Side-chain swaps in a minibinder against an actinomycete Aha1-like protein

The target is an Activator of Hsp90 ATPase homologue 1/2-like C-terminal domain-containing protein from Actinomycetes, possibly a single domain of it. The binder is a 66-residue minibinder with three helices.

Target sequence: MIERSIQIDAPPEVVWRFFTDPARMARWLGPADLEPMPGGELTFQLTDGPGLVVRGHFTELRPYEKIAFTFGWEPAPGVPDLPPGSSQVEVTLSAQAGGTLLTLRHTSVPPNLAENTNAGWAGFLHALRAEAANV

Starting binder sequence: RSEYRSPEEAELARRIVKEVLSEIYGRPYDGAYGFINRGITAEQFERDYEEAERAMRAEIARRRAQ

Modelled complex:
């Protein structure tokens, strides 16, 4: 299980849109196609390496409080398997004095991918913080 | 509230951090790269990111003094 937290200098309503609006998601994760409702499809293309395509479905959306979705990527040559929908990401947003404490949990990640996945989220969460504070 | 004086300065700051991380890793850095097995731990990345931020802030301060 991966768990990371980061303080973002923007209110939860602003941070929320970076998970639910394709134009905003493109600024930190990559080009996206999102149906932000329970059961809605989620697809985005990571902008690094072979252009890995993440696919999953939203599993829970509590406005400005929680976003949860399944996670995995389409098979690619030389990339270890993490099948679409095979793992779960849960993001909670907690209002803090003028900003947001974001906590991300990623479960059901195979042990051989855990450290790399943790490092990947560390990098992306810093990018999110930078983009969300840049009104 | 932005800690930068302009959108241009904020973009410069992001560029400097990316450049420093790229030098540390010996290849172009993109946040997505971690997912596909770069061989660094999250703890090492956080230390490297702190170093990149210090370098960025020093450069911003130098430019503001000019």
């Amino acid at each position: 299980m991966i768990e990371r937290s980061i303080q973002i200098d923007a209110p939860p309503e602003v941070v929320w849109r970076f998970f639910t609006d394709p134009a905003r998601m493109a600024r930190w994760l990559g080009p996206a196609d999102l149906e932000p409702m329970p059961g809605g499809e989620l697809t985005f293309q990571l902008t690094d390496g072979p252009g890995l395509v993440v696919r999953g479905h939203f599993t829970e959306l509590r406005p400005y409080e929680k976003i949860a979705f399944t996670f995995g990527w389409e098979p690619a040559p030389g990339v270890p398997d993490l099948p679409p929908g095979s793992s779960q990401v849960e993001v909670t947003l907690s209002a803090q004095a003028g900003g947001t404490l974001l906590t991300l949990r990623h479960t059901s990640v195979p042990p051989n991918l855990a450290e790399n996945t943790n490092a990947g989220w560390a990098g992306f969460l810093h990018a999110l913080r930078a983009e969300a504070a840049n009104v | 509230r932005s800690e930068y004086r302009s959108p241009e300065e904020a973009e410069l700051a992001r560029r400097i951090v990316k450049e420093v991380l790229s030098e540390i890793y010996g290849r172009p850095y993109d946040g997505a790269y971690g997912f596909i097995n770069r061989g660094i731990t999250a703890e090492q990345f956080e230390r490297d990111y702190e170093e990149a931020e210090r370098a960025m802030r020093a450069e911003i301060a130098r430019r503001r003094a000019q």

The site follows a helical stretch of the target from E115 to N134. It also takes in the loop around L46 to P50, the aromatic residues F71 and W73, and R4 on a strand. In the starting design, binder helix 1 meets target A130, helix 2 lies between the target's helix and loop, and helix 3 runs along the target's helix from E115 to R129. All structures here are computed, and every statement about binding is a prediction drawn from the modelled interface, not a measurement.

Round 1. Swapping N to D at position 37 is predicted to be neutral. This binder loop residue only grazes target N116, whether as an amide or as an acid, so the added charge probably has little to act on. The starting design is kept.

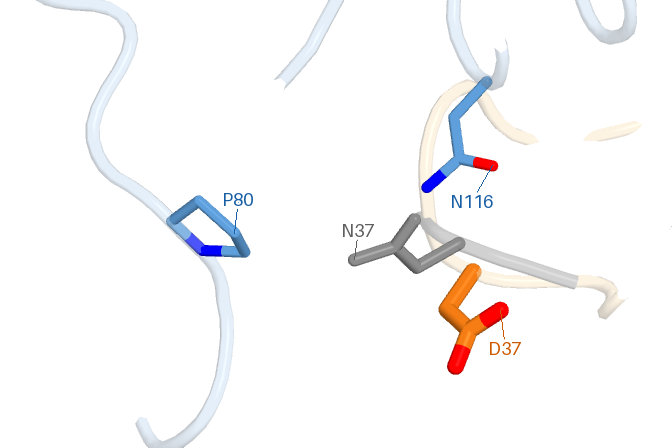
N to D at position 37, with the old side chain in gray, the new one in orange, and target P80 and N116 in blue. Dashes in these pictures mark polar contacts in a single prediction; the description keeps to bonds found in a majority of the models.

Round 2. A to F at position 32, together with R to P at position 38, ranks about level with the starting design. In binder helix 2, A32 rests against target F124, and the larger phenylalanine reaches L46 and D48 as well. Loop position 38 stays at the fringe of target N116. The wider contact brings no net gain, although the effects of the two swaps cannot be separated. Neither is kept.

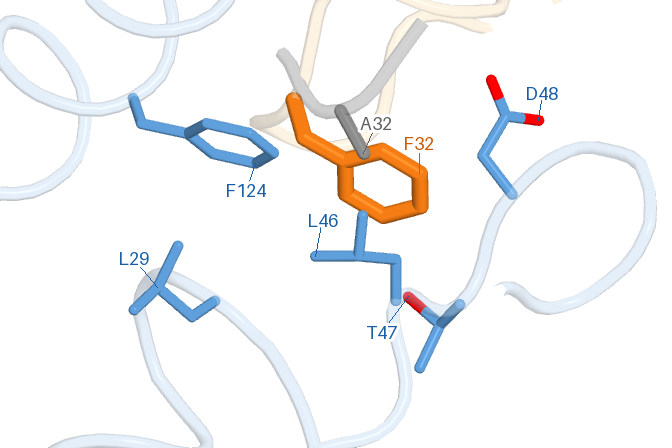
A to F at position 32, with target L29, L46, T47, D48 and F124.

Round 3. With Y to R at position 33, the modelled interaction gets weaker. The helix 2 tyrosine hardly reaches target D48, whereas the arginine lies against it. A positive side chain beside an acid would ordinarily look favorable, so the contacts do not explain the loss. The binder keeps Y33.

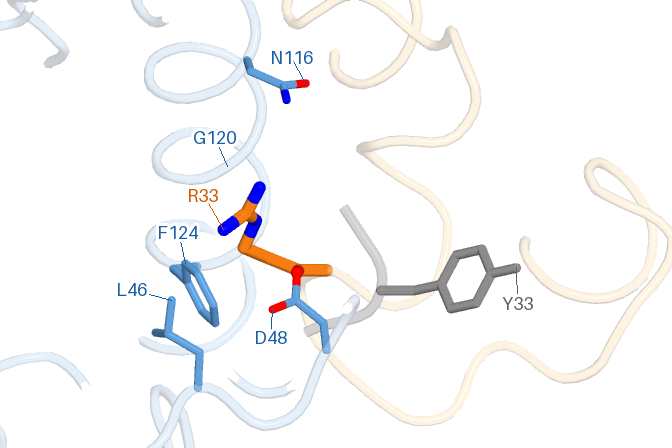
Y to R at position 33, with the old binder laid onto the new pose near target L46, D48 and F124.

Round 4. F to T at position 35 and A to D at position 42 together rank far lower. Binder F35, in helix 2, fills a largely hydrophobic pocket formed by target L46, F71, W73, T117, G120, W121 and F124. Binder A42, in helix 3, sits against target N118 and A119 and makes a backbone hydrogen bond to E115. The variant cannot be placed reliably on the target. Threonine may leave the pocket underfilled, and aspartate may force a charge into a tight space, but either or both could be responsible.

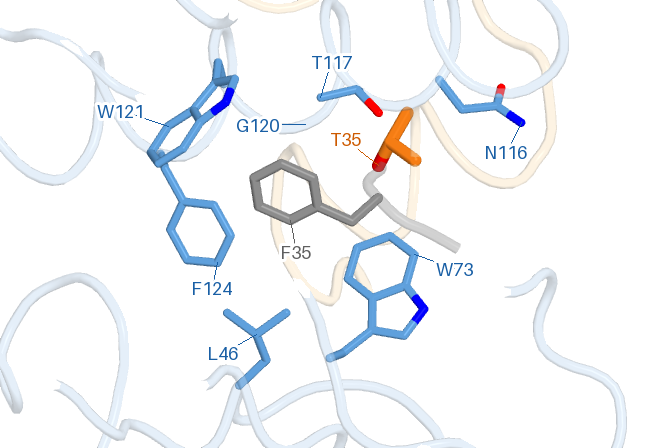
F to T at position 35, with the variant laid onto the earlier design's pose among target L46, W73, W121 and F124.

Round 5. The pair F to W at position 35 and Y to D at position 49 is predicted to be strongly deleterious. No dependable binding arrangement emerges. Tryptophan remains aromatic but may be too large for the pocket that holds binder F35, while aspartate removes the helix 3 ring that lies against target H126. The loss cannot be assigned to one swap, and both are dropped.

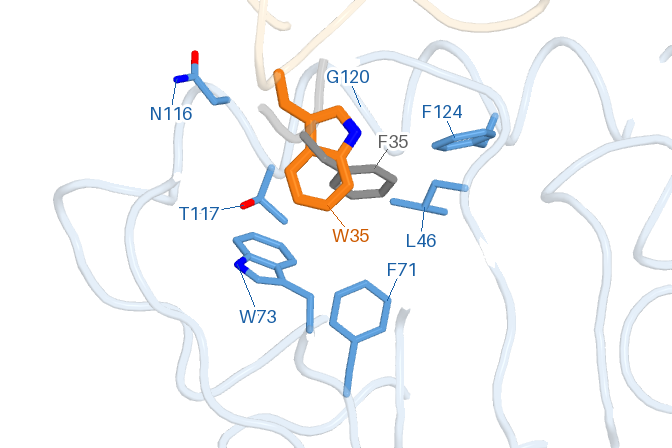
F to W at position 35, with target L46, F71, W73, T117 and F124.

Round 6. After A to F at position 42 alone, the modelled interaction gets much weaker. The alanine sits where the binder's backbone comes close enough to hydrogen bond with target E115, and with phenylalanine the binder's placement becomes uncertain. A ring probably cannot fit beside target N118 and A119 without pushing the helices apart.

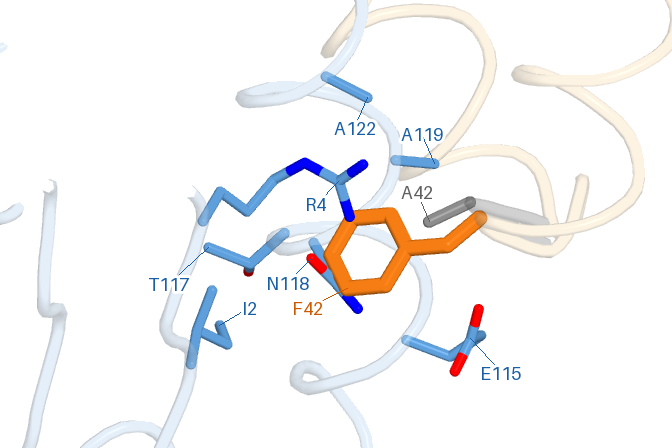
A to F at position 42, with the variant laid onto the earlier design's pose beside target E115, N118 and A119.

Round 7. The variant with F to N at position 45 ranks far lower. In binder helix 3, F45 covers target A122, G123 and H126, where the small alanine and glycine leave room for a broad ring. The asparagine variant has no well-defined pose, plausibly because a short polar amide cannot cover the same surface.

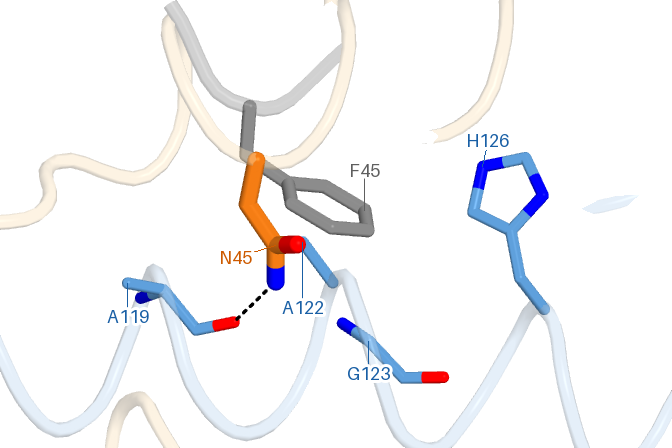
F to N at position 45, with target A119, A122, G123 and H126.

Round 8. Combining A to L at position 10 with E to M at position 53 is predicted to be neutral. In helix 1, leucine settles against target N134, which alanine scarcely reaches. In helix 3, methionine gives up the salt bridge to target R129 and finds no consistent partner. Elsewhere, binder S2 gains a hydrogen bond to target N134 and binder K18 a salt bridge to target D48, while binder R14 and A32 lose their packing on target A130 and F124, respectively. The gains and losses may cancel, and the starting design stays.

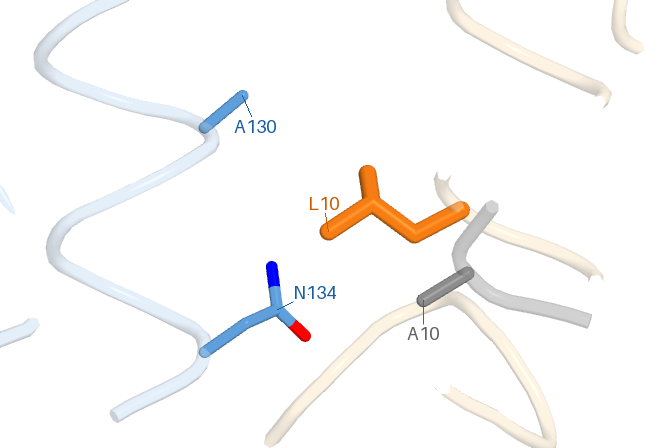
A to L at position 10, with target A130 and N134.

Round 9. E to Q at position 46 makes the modelled interaction much weaker. Binder E46, in helix 3, forms a salt bridge with target R4 and a hydrogen bond to target H126. The glutamine variant yields no trustworthy pose. Because glutamine is nearly the same size and can still hydrogen bond, the negative charge is likely the feature that matters.

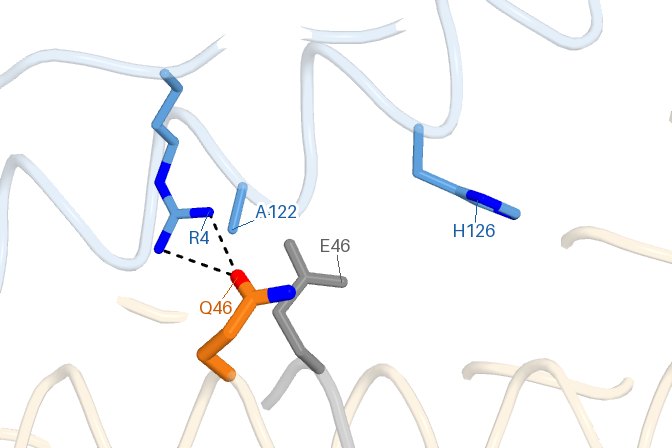
E to Q at position 46, with target R4, A122 and H126.

Round 10. Swapping G to P at position 31 is predicted to be beneficial. The glycine, at the start of binder helix 2, only brushes target G123, whereas the proline ring packs against both G123 and F124. Binder I36 also gains contact with target L52. Proline adds nonpolar surface, and its restricted backbone often suits the first turn of a helix, so both effects may contribute. This variant becomes the best design so far.

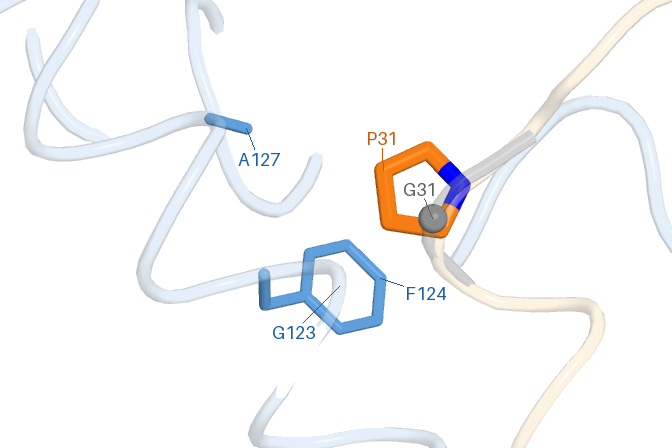
G to P at position 31, with target G123, F124 and A127.

Round 11. Y to H at position 49 ranks far lower than the best design so far. The tyrosine rests on target H126, and with histidine the complex is no longer modelled with confidence. The smaller, more polar ring may cover H126 poorly. That reading is also consistent with round 5, which includes aspartate at this position.

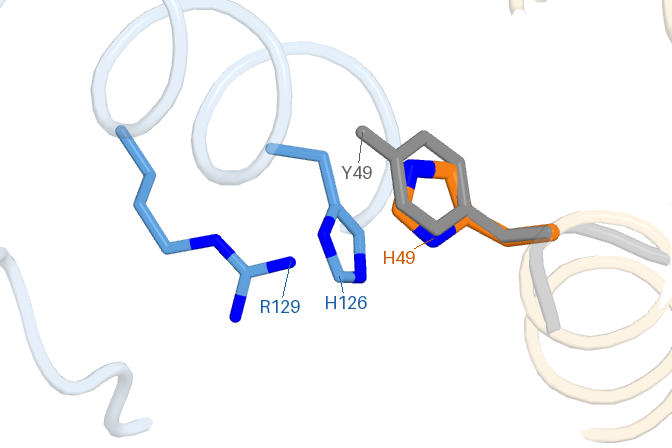
Y to H at position 49, with the variant laid onto the earlier design's pose near target H126 and R129.

Round 12. A to H at position 42 is predicted to be strongly deleterious. The alanine's close fit against target E115, N118 and A119 gives way to an uncertain placement. Histidine is more polar than the phenylalanine of round 6 yet fares similarly, which points to bulk as the shared problem.

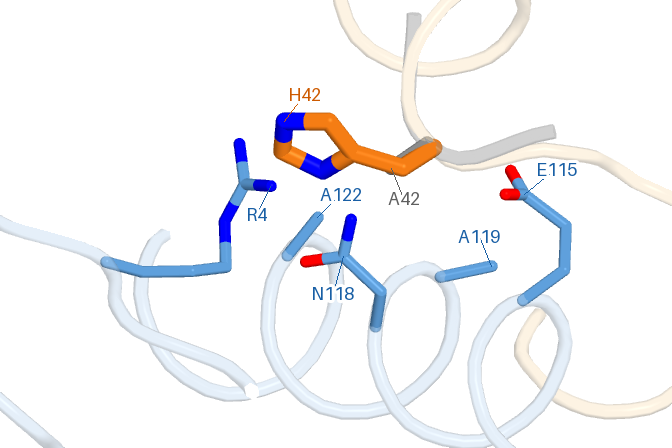
A to H at position 42, with the variant laid onto the earlier design's pose beside target E115, N118 and A119.

Round 13. With G to V at position 34 and F to N at position 35, the modelled interaction gets weaker. In helix 2, valine makes a contact with target A119 where glycine has only a marginal one. Asparagine, however, retains just target G120, losing L46, W73, T117, W121 and F124. The emptied pocket is the likelier cause, though neither swap is tested alone. Both are set aside.

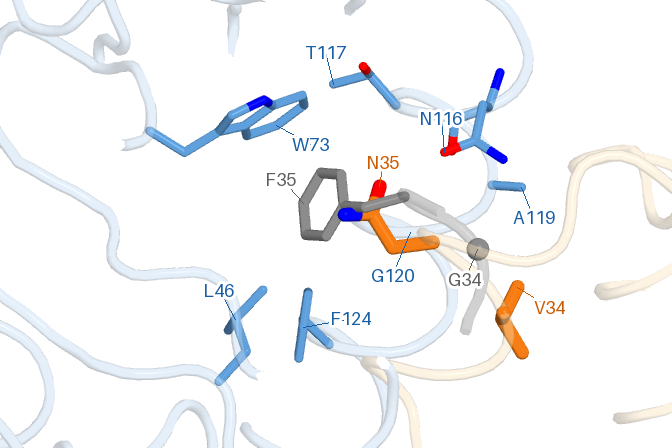
G to V at position 34 and F to N at position 35, with target L46, W73, A119, G120 and F124.

Round 14. The swap of E to I at position 46 ranks far lower. Isoleucine can supply neither the salt bridge to target R4 nor the side-chain hydrogen bond to target H126, and the binder has no reliable pose. Nonpolar bulk appears to be no substitute for the acid.

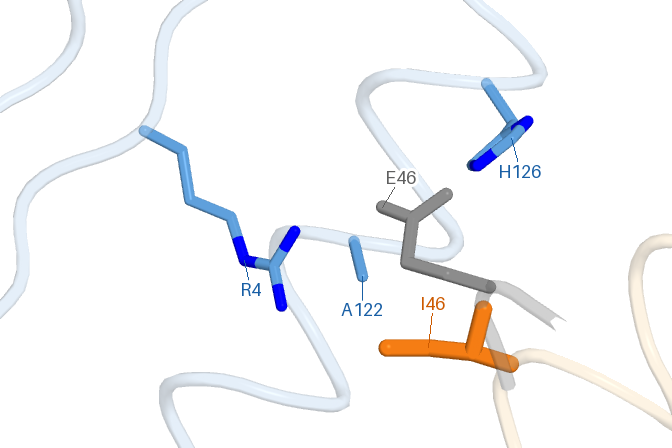
E to I at position 46, with target R4, A122 and H126.

Round 15. With R to K at position 14, the modelled interaction gets stronger. Both side chains reach from binder helix 1 to target A130, but lysine also forms a salt bridge with target E131. The charge is unchanged, so the gain probably comes from how the shorter side chain positions it. K14 is carried forward with P31.

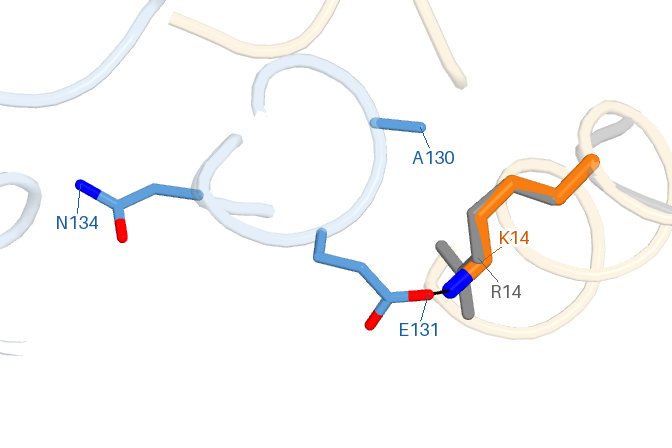
R to K at position 14, with target A130, E131 and N134.

Round 16. D to S at position 30 and G to L at position 34 together rank far higher. Binder D30, in the loop before helix 2, hydrogen bonds to the backbone of target D48 and G49 but holds its negative charge close to that of D48. Serine stays against D48 without those bonds or the repulsion. At position 34, leucine covers target A119 and G120, which glycine leaves almost untouched. Binder K18 also gains a salt bridge to target D48, while binder A32 loses contact with target F124. Better packing and charge relief could both contribute, and both swaps join the best design so far.

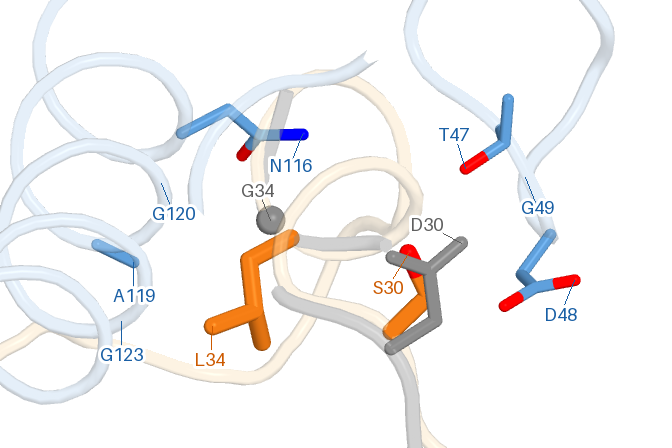
D to S at position 30 and G to L at position 34, with target D48, G49, A119 and G120.

Round 17. E to Y at position 46 is predicted to be strongly deleterious. Tyrosine lies against target R4 and H126 and hydrogen bonds to R4, and binder A32 regains target F124. The salt bridge and the hydrogen bond to H126 are gone, however. Together with the glutamine and isoleucine variants, this suggests that neither packing nor neutral hydrogen bonding makes up for the charge. E46 is retained.

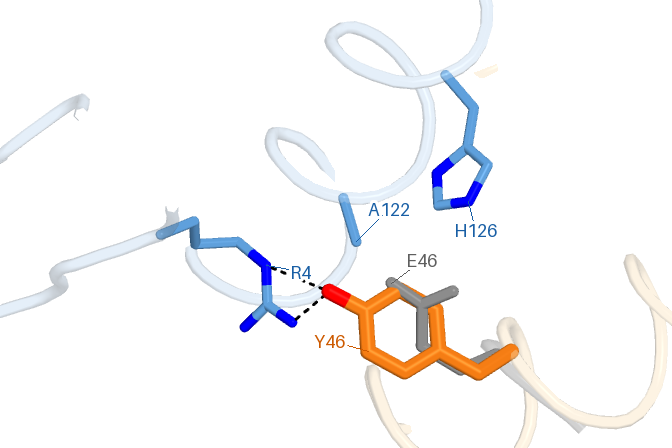
E to Y at position 46, with target R4, A122 and H126.

Round 18. R to M at position 1 with S to D at position 30 leaves the modelled interaction about unchanged. At the binder's N terminus, arginine touches target D9 and hydrogen bonds to the backbone of target G98, while methionine only skims G98. Aspartate again brings like charge near target D48, binder K18 loses its salt bridge there, and binder A32 regains target F124. Tolerance of D30 suggests that L34 supplies much of the gain in round 16, although the accompanying swap at position 1 prevents a clean separation. Neither swap is kept.

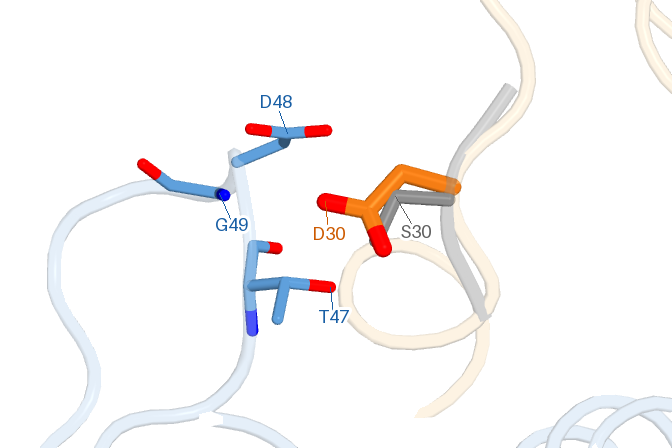
S to D at position 30, with target T47, D48 and G49.

The best design overall is that of round 16, which ranks far higher than the start and has a confidently predicted interface. It carries R to K at position 14, D to S at position 30, G to P at position 31 and G to L at position 34.

Final binder sequence: RSEYRSPEEAELAKRIVKEVLSEIYGRPYSPAYLFINRGITAEQFERDYEEAERAMRAEIARRRAQ

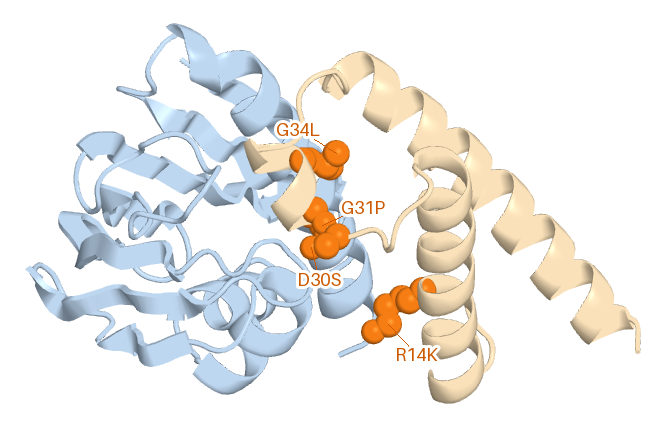
The whole final complex, with the target in pale blue, the binder in pale orange and the side chains that differ from the start as orange spheres.

Against this target, the predictions favor a binder with a nonpolar face on helix 2. Phenylalanine at position 35 fills the pocket lined by target L46, W73, W121 and F124, and every variant replacing it ranks lower, though always alongside a second swap. Proline at 31 and, probably, leucine at 34 improve on glycine by covering the target's helix around G123 and G120. Tyrosine is preferred to arginine at 33.

On binder helix 3, the predictions favor a small residue, alanine, at 42, phenylalanine at 45, tyrosine at 49, and glutamate at 46 to pair with target R4. On helix 1, they favor lysine at 14, within reach of target E131. Serine at 30 avoids like charge beside target D48, but its own benefit is uncertain. The swaps predicted to be most worth avoiding are those that add bulk at 42, remove the charge at 46, or put smaller polar side chains in place of the aromatic residues at 35, 45 and 49.